Design review of an antibody Fv against bacterial cell division protein ZapA

Target sequence: MRSFNLKILGTEVSFKSEADHDTVERAKTLVEERYETLYSPGMPISKEKLLTFLVLGLADDYLQTAEKLQALEERLQRLTMRVEGCTEDPAAPQE

Starting Fv, with VH and VL each numbered sequentially: VH: QVQLQQSGPGLVKPSQTLSLTCAISGDSVSSSGVFWNWIRQSPSRGLEWLGRILYLGRWFNDYALSVKSRITINPDTSKNQFSLQLNSVTPEDTAVYYCARLEWRRDSASAIWGQGTLVTVSS VL: DIQMTQSPSSLSASVGDRVTITCRASQTVEKLLAWYQQKPGKAPKLLIYAATSLQSGVPSRFSGSGSGTDFTLTISSLQPEDFATYYCQQFYDGGTFGQGTKVEIK

All structures and outcomes here were computed, and none was checked by experiment.

The first candidate combined VH Leu56Tyr + Arg58Tyr + Trp104Ile with VL Tyr92Leu. In the starting design, or parent, VH Leu56 lay against target Leu38, Arg58 formed salt bridges with target Asp60 and Asp61, and Trp104 covered target Gly42, Met43 and Pro44. VL Tyr92 rested on target Ser46 and hydrogen-bonded to it through its backbone. The candidate was predicted to be the weaker binder. It could not be placed reliably, and although losing the salt bridges may have hurt, no single substitution could be blamed.

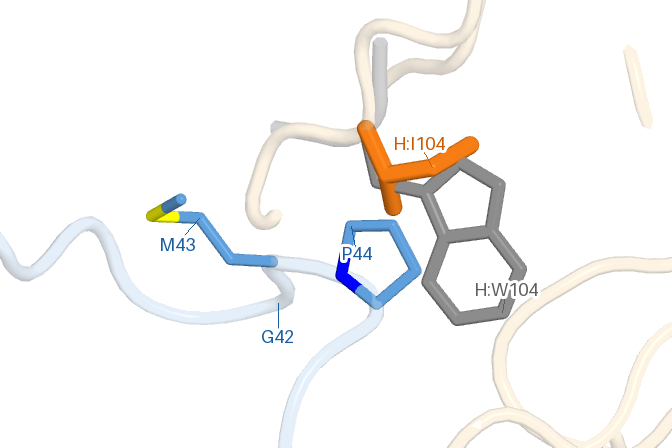
VH Trp104Ile overlaid on the parent's pose near target Gly42, Met43 and Pro44, with the old side chain gray, the new one orange and target residues blue. Dashes in these pictures mark polar contacts in a single prediction; the text follows the consensus of the predictions, so the two can differ.

Next came VH Leu56Met + Phe60Trp with VL Leu32Phe + Tyr92Met. Besides the Leu56 and Tyr92 contacts, these involved VH Phe60 against target Phe53 and VL Leu32 against target Ile45 and Ser46. On this prediction, the set would weaken binding. Its pose was uncertain, so crowding by the larger rings remained only one possible cause.

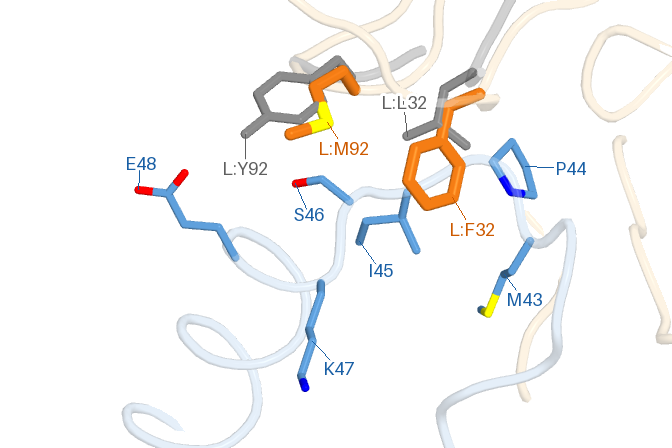
VL Leu32Phe + Tyr92Met beside target residues Met43 through Glu48.

VL Tyr92Ile was then tried alone, replacing the CDR-L3 ring that lay on target Ser46. Its predicted binding was about the same as the parent's, and it was set aside. No dependable pose emerged, so this only hinted that the ring was dispensable.

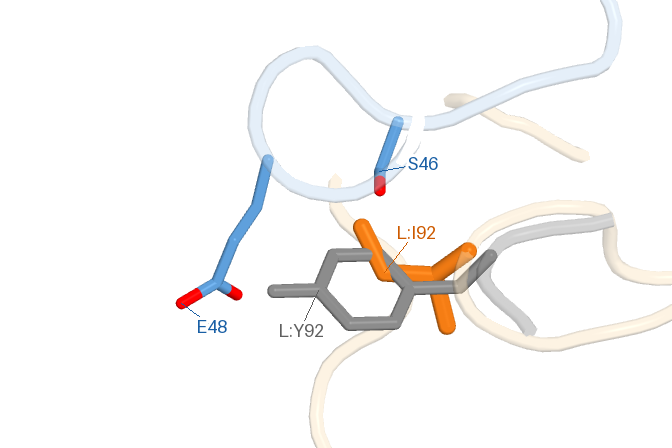
VL Tyr92Ile near target Ser46 and Glu48.

VH Arg52Tyr replaced a CDR-H2 arginine that hydrogen-bonded to the backbone of target Pro44. It improved modelled binding greatly and became the parent. The tyrosine only grazed target Ile45, Lys49 and Phe53. Elsewhere, VH Arg106 settled against target Pro41, while VH Arg58 lost its packing on Asp60 and neared the like-charged Arg34, and VH Trp104 left Met43. These contacts hardly explained so large a gain, but a neutral ring may have suited a greasy patch beside Lys49 better than a positive charge did.

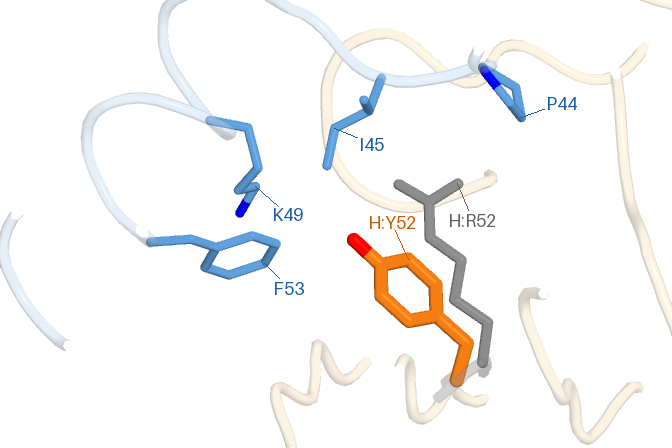
VH Arg52Tyr with target Pro44, Ile45, Lys49 and Phe53.

VL Leu32Asp altered a CDR-L1 residue that now sat against target Pro44, Ile45 and Ser46. The result was likely a far poorer binder than the parent, with no trustworthy pose. A carboxylate pressed against this largely nonpolar loop would probably shed water without finding a compensating charge.

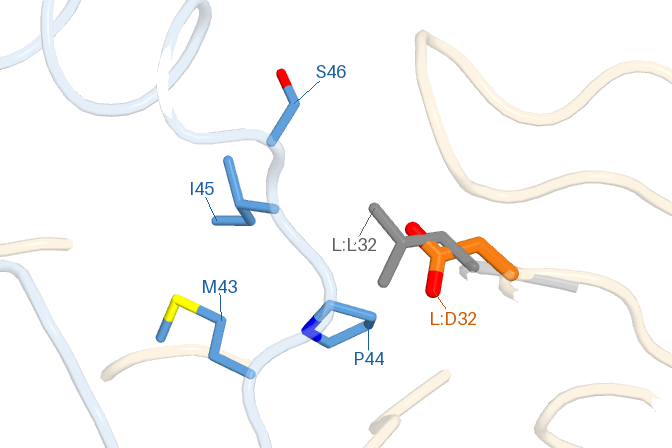
VL Leu32Asp beside target Met43, Pro44, Ile45 and Ser46.

VH Phe35Ser changed the CDR-H1 ring spanning target Met43, Pro44 and Ile45. This candidate was predicted to be much the weaker binder, and its position on the target was unresolved. Serine presumably left a cavity where the ring had supported the hydrophobic loop.

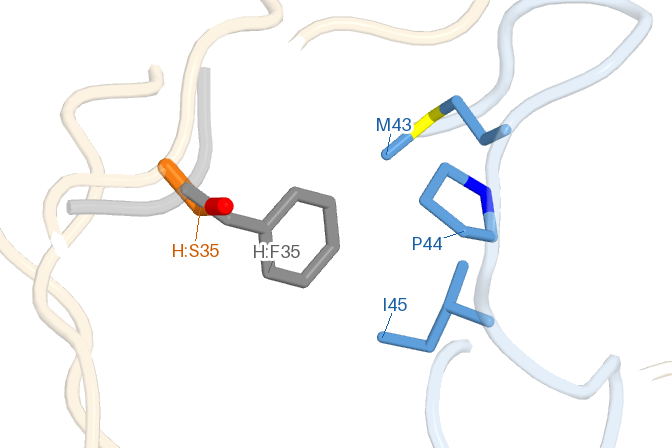
VH Phe35Ser overlaid on the parent's pose near target Met43, Pro44 and Ile45.

VL Gly94Arg added a long side chain to a CDR-L3 residue that just brushed target Lys49. According to the prediction, it would make binding weaker. The arginine found no lasting partner on the target. Its charge may have been unwelcome near Lys49, or the loop may have needed glycine's flexibility.

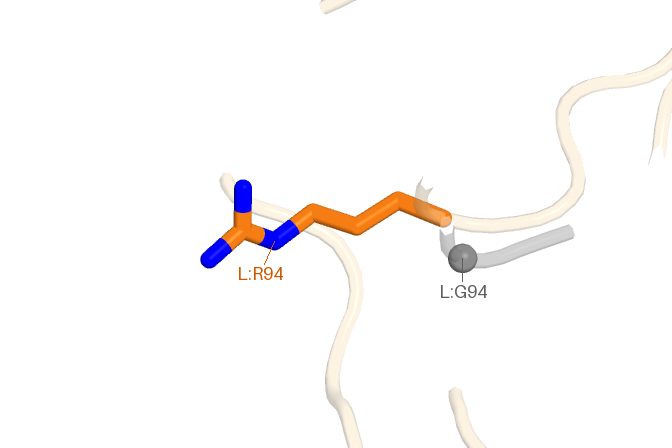
VL Gly94Arg, with no target residue close enough to be drawn.

VL Tyr92Phe removed the hydroxyl from the ring resting on target Ser46. Computed binding was essentially no different, and the parent stayed. Phenylalanine kept both the packing and the hydrogen bond to Ser46. Since that bond came from the binder's backbone, the hydroxyl apparently contributed little.

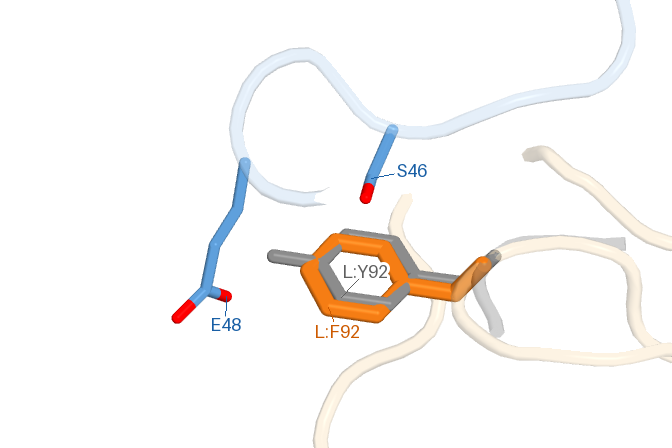
VL Tyr92Phe near target Ser46 and Glu48.

VH Leu56Gly removed a CDR-H2 side chain that lay against target Leu38 and Met43. This improved predicted binding and was carried forward. Glycine made only glancing contact with target Thr37 and Leu38, but VH Leu54 now packed against Leu38 and Met43, and VH Tyr52 against Phe53, while VH Arg106 lost its packing on Pro41. Less bulk probably let CDR-H2 seat its other side chains more closely. The earlier setbacks containing Tyr56 and Met56 fitted this reading without proving it.

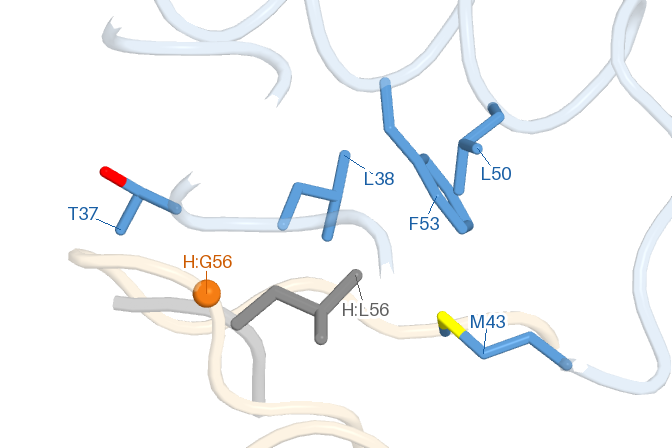
VH Leu56Gly with target Thr37, Leu38, Met43, Leu50 and Phe53.

VH Arg106Asp reversed the charge of a CDR-H3 residue that shared a backbone-to-backbone hydrogen bond with target Pro41. It was likely on par with the parent in binding and was not adopted. Aspartate lay against Pro41 and hydrogen-bonded to the backbone of target Gly42, and VH Arg105 came to rest on target Ser40. The new contacts seemingly just offset the old one.

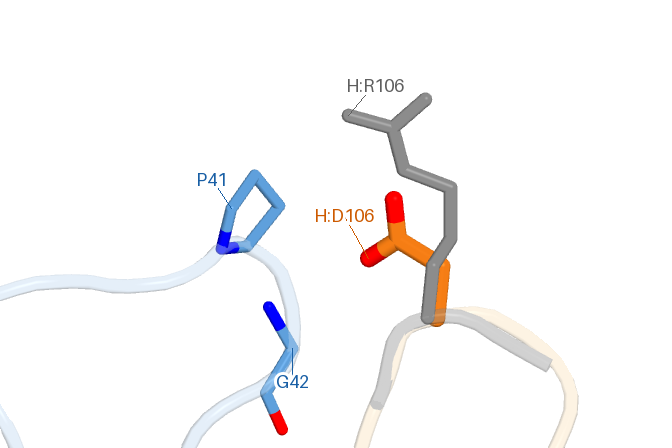
VH Arg106Asp beside target Pro41 and Gly42.

VH Arg106Glu put a longer acid in place of the same arginine by target Pro41. It was predicted to bind neither more strongly nor more weakly, leaving the parent in place. Glutamate simply leaned on Pro41. With both acids tolerated, charge appeared to matter little here.

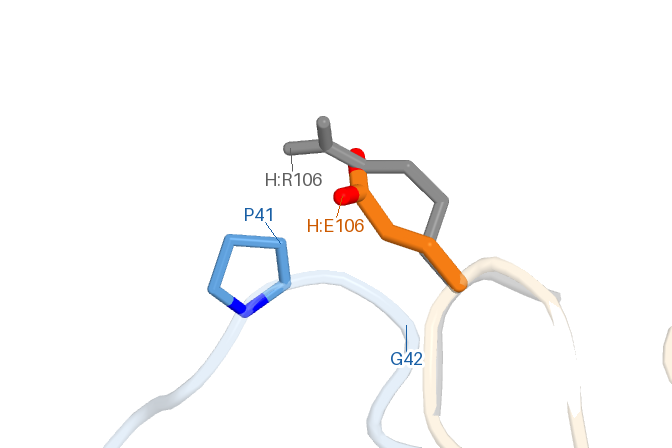
VH Arg106Glu beside target Pro41 and Gly42.

VL Phe91Ile exchanged the CDR-L3 ring lying against target Pro44 for a branched aliphatic side chain. On this prediction, binding would be far weaker. No reliable pose was found. Proline stacks well on aromatic faces, so hydrophobicity alone probably could not replace the flat ring.

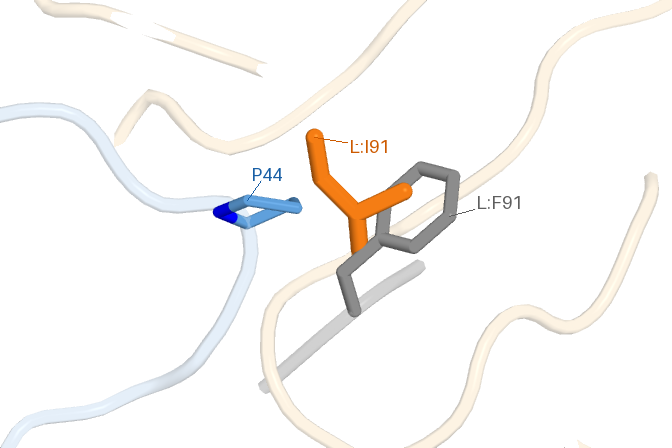
VL Phe91Ile beside target Pro44.

The next candidate carried VH Ser32Gln + Gly57Gln + Arg58Lys + Arg106Glu. In the parent, VH Ser32 and Gly57 only skimmed target Ser40 and Thr37, respectively. VH Arg58 lay against target Gly57 and Asp60, forming a salt bridge with the latter, and VH Arg106 held its backbone bond to Pro41. The candidate was a stronger predicted binder and became the parent. VH Gln32 hydrogen-bonded to the backbone of target Glu36 and Tyr39, while VH Gln57 hydrogen-bonded to Arg34 and packed against Arg34 and Thr37. VH Lys58 paired with both Asp60 and Asp61, and VH Glu106 kept the backbone bond while resting on Pro41. The glutamines plausibly reached polar groups that the short residues could not. Arg106Glu had been neutral alone, but the other contributions could not be separated.

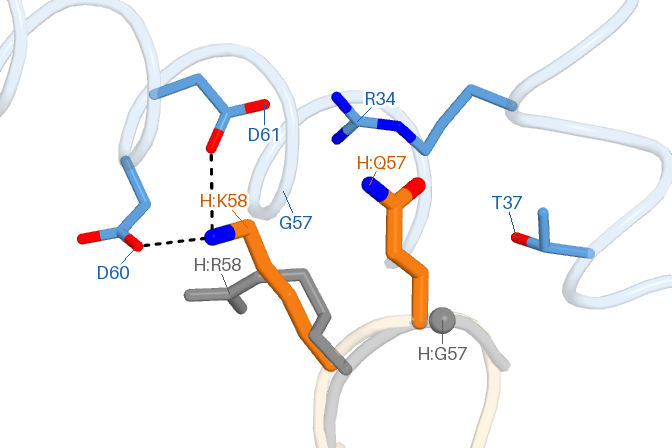
VH Arg58Lys + Gly57Gln with target Arg34, Thr37, Gly57, Asp60 and Asp61.

VL Leu32Ser shortened the side chain lying against target Pro44, Ile45 and Ser46. It did essentially nothing to modelled binding and was not kept. Serine still touched Pro44 and hydrogen-bonded to its backbone, perhaps offsetting the loss of VH Asp62 packing on Lys49, VH Leu102 packing on Pro44 and a VL Tyr92 backbone bond to Ser46. Though made in a later parent, this suggested that aspartate had suffered from its charge more than its size.

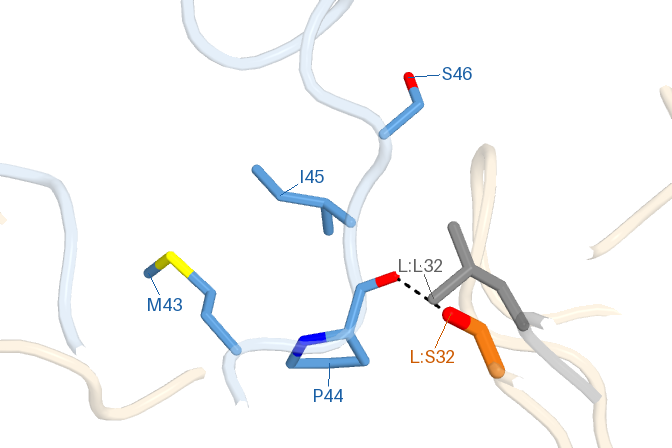
VL Leu32Ser beside target Met43, Pro44, Ile45 and Ser46.

VH Gln32Tyr + Gln57Thr was then combined with VL Phe91Val + Tyr92Ser. The glutamines had been bonded to target Glu36, Tyr39 and Arg34, and VL Phe91 lay on Pro44. VL Tyr92 packed and bonded with Ser46 and also hydrogen-bonded to target Glu48. This was likely a poorer binder than the parent. Both glutamines' hydrogen bonds disappeared, with VH Tyr32 resting on Thr37 and VH Thr57 scarcely reaching Arg34 and Thr37. VL Val91 still met Pro44, whereas VL Ser92 retained only the backbone bonds to Ser46. VH Arg105 gained packing on Ser40, but VH Leu54 left Met43 and VL Leu32 left Ile45. Any of these losses could have contributed.

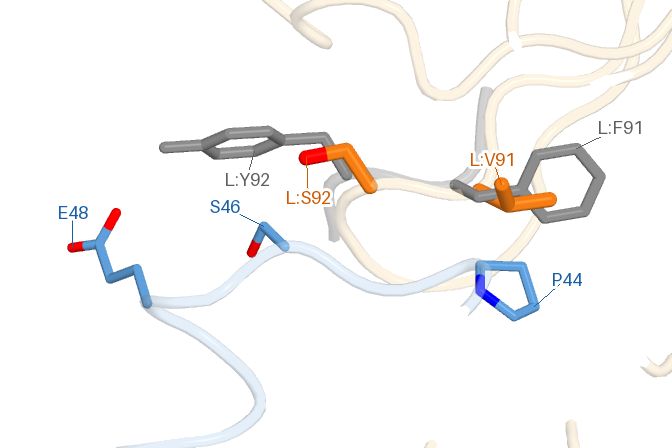
VL Tyr92Ser + Phe91Val with target Pro44, Ser46 and Glu48.

The best design overall therefore carried VH Ser32Gln + Arg52Tyr + Leu56Gly + Gly57Gln + Arg58Lys + Arg106Glu, with VL unchanged. It was predicted to bind far better than the starting Fv, with a confidently modelled interface.

Final sequence: VH: QVQLQQSGPGLVKPSQTLSLTCAISGDSVSSQGVFWNWIRQSPSRGLEWLGYILYGQKWFNDYALSVKSRITINPDTSKNQFSLQLNSVTPEDTAVYYCARLEWREDSASAIWGQGTLVTVSS VL: DIQMTQSPSSLSASVGDRVTITCRASQTVEKLLAWYQQKPGKAPKLLIYAATSLQSGVPSRFSGSGSGTDFTLTISSLQPEDFATYYCQQFYDGGTFGQGTKVEIK

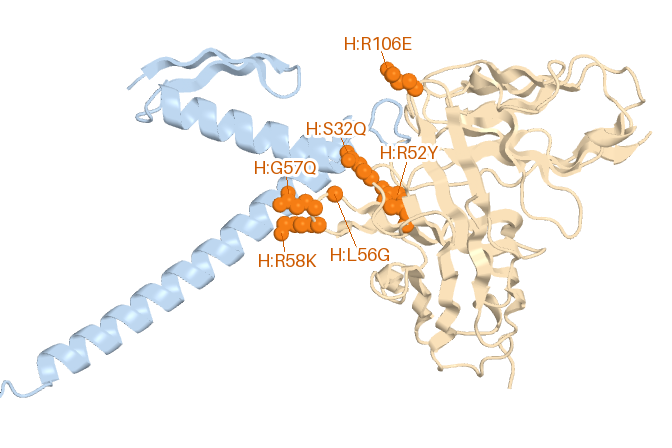
The final complex, with the target pale blue, the binder pale orange and side chains that differ from the start as orange spheres.

Above all, the predictions favored aromatic cover for the target's Met43, Pro44 and Ile45 loop, supplied by VH Phe35 and VL Phe91 and backed by VH Leu102 and Trp104. On the helices, they favored a neutral ring at VH 52 and glycine at VH 56, with VH Tyr52, Leu54 and Phe60 gathered around target Phe53. Around that core, the preferred design placed glutamines at VH 32 and 57 to hydrogen-bond with the Arg34 to Tyr39 stretch, and a positive side chain at VH 58 for target Asp60 and Asp61, though these were only tested together. It also retained VH Asp62 and VL Asp93 as acidic partners for target Lys49.

There appeared to be latitude at VH 106, at VL 92 for phenylalanine and perhaps isoleucine, and at VL 32 for a small neutral residue. The predictions argued against giving up the rings at VH 35 or VL 91, restoring bulk at VH 56, placing an acid at VL 32, or putting arginine near target Lys49 at VH 52 or VL 94.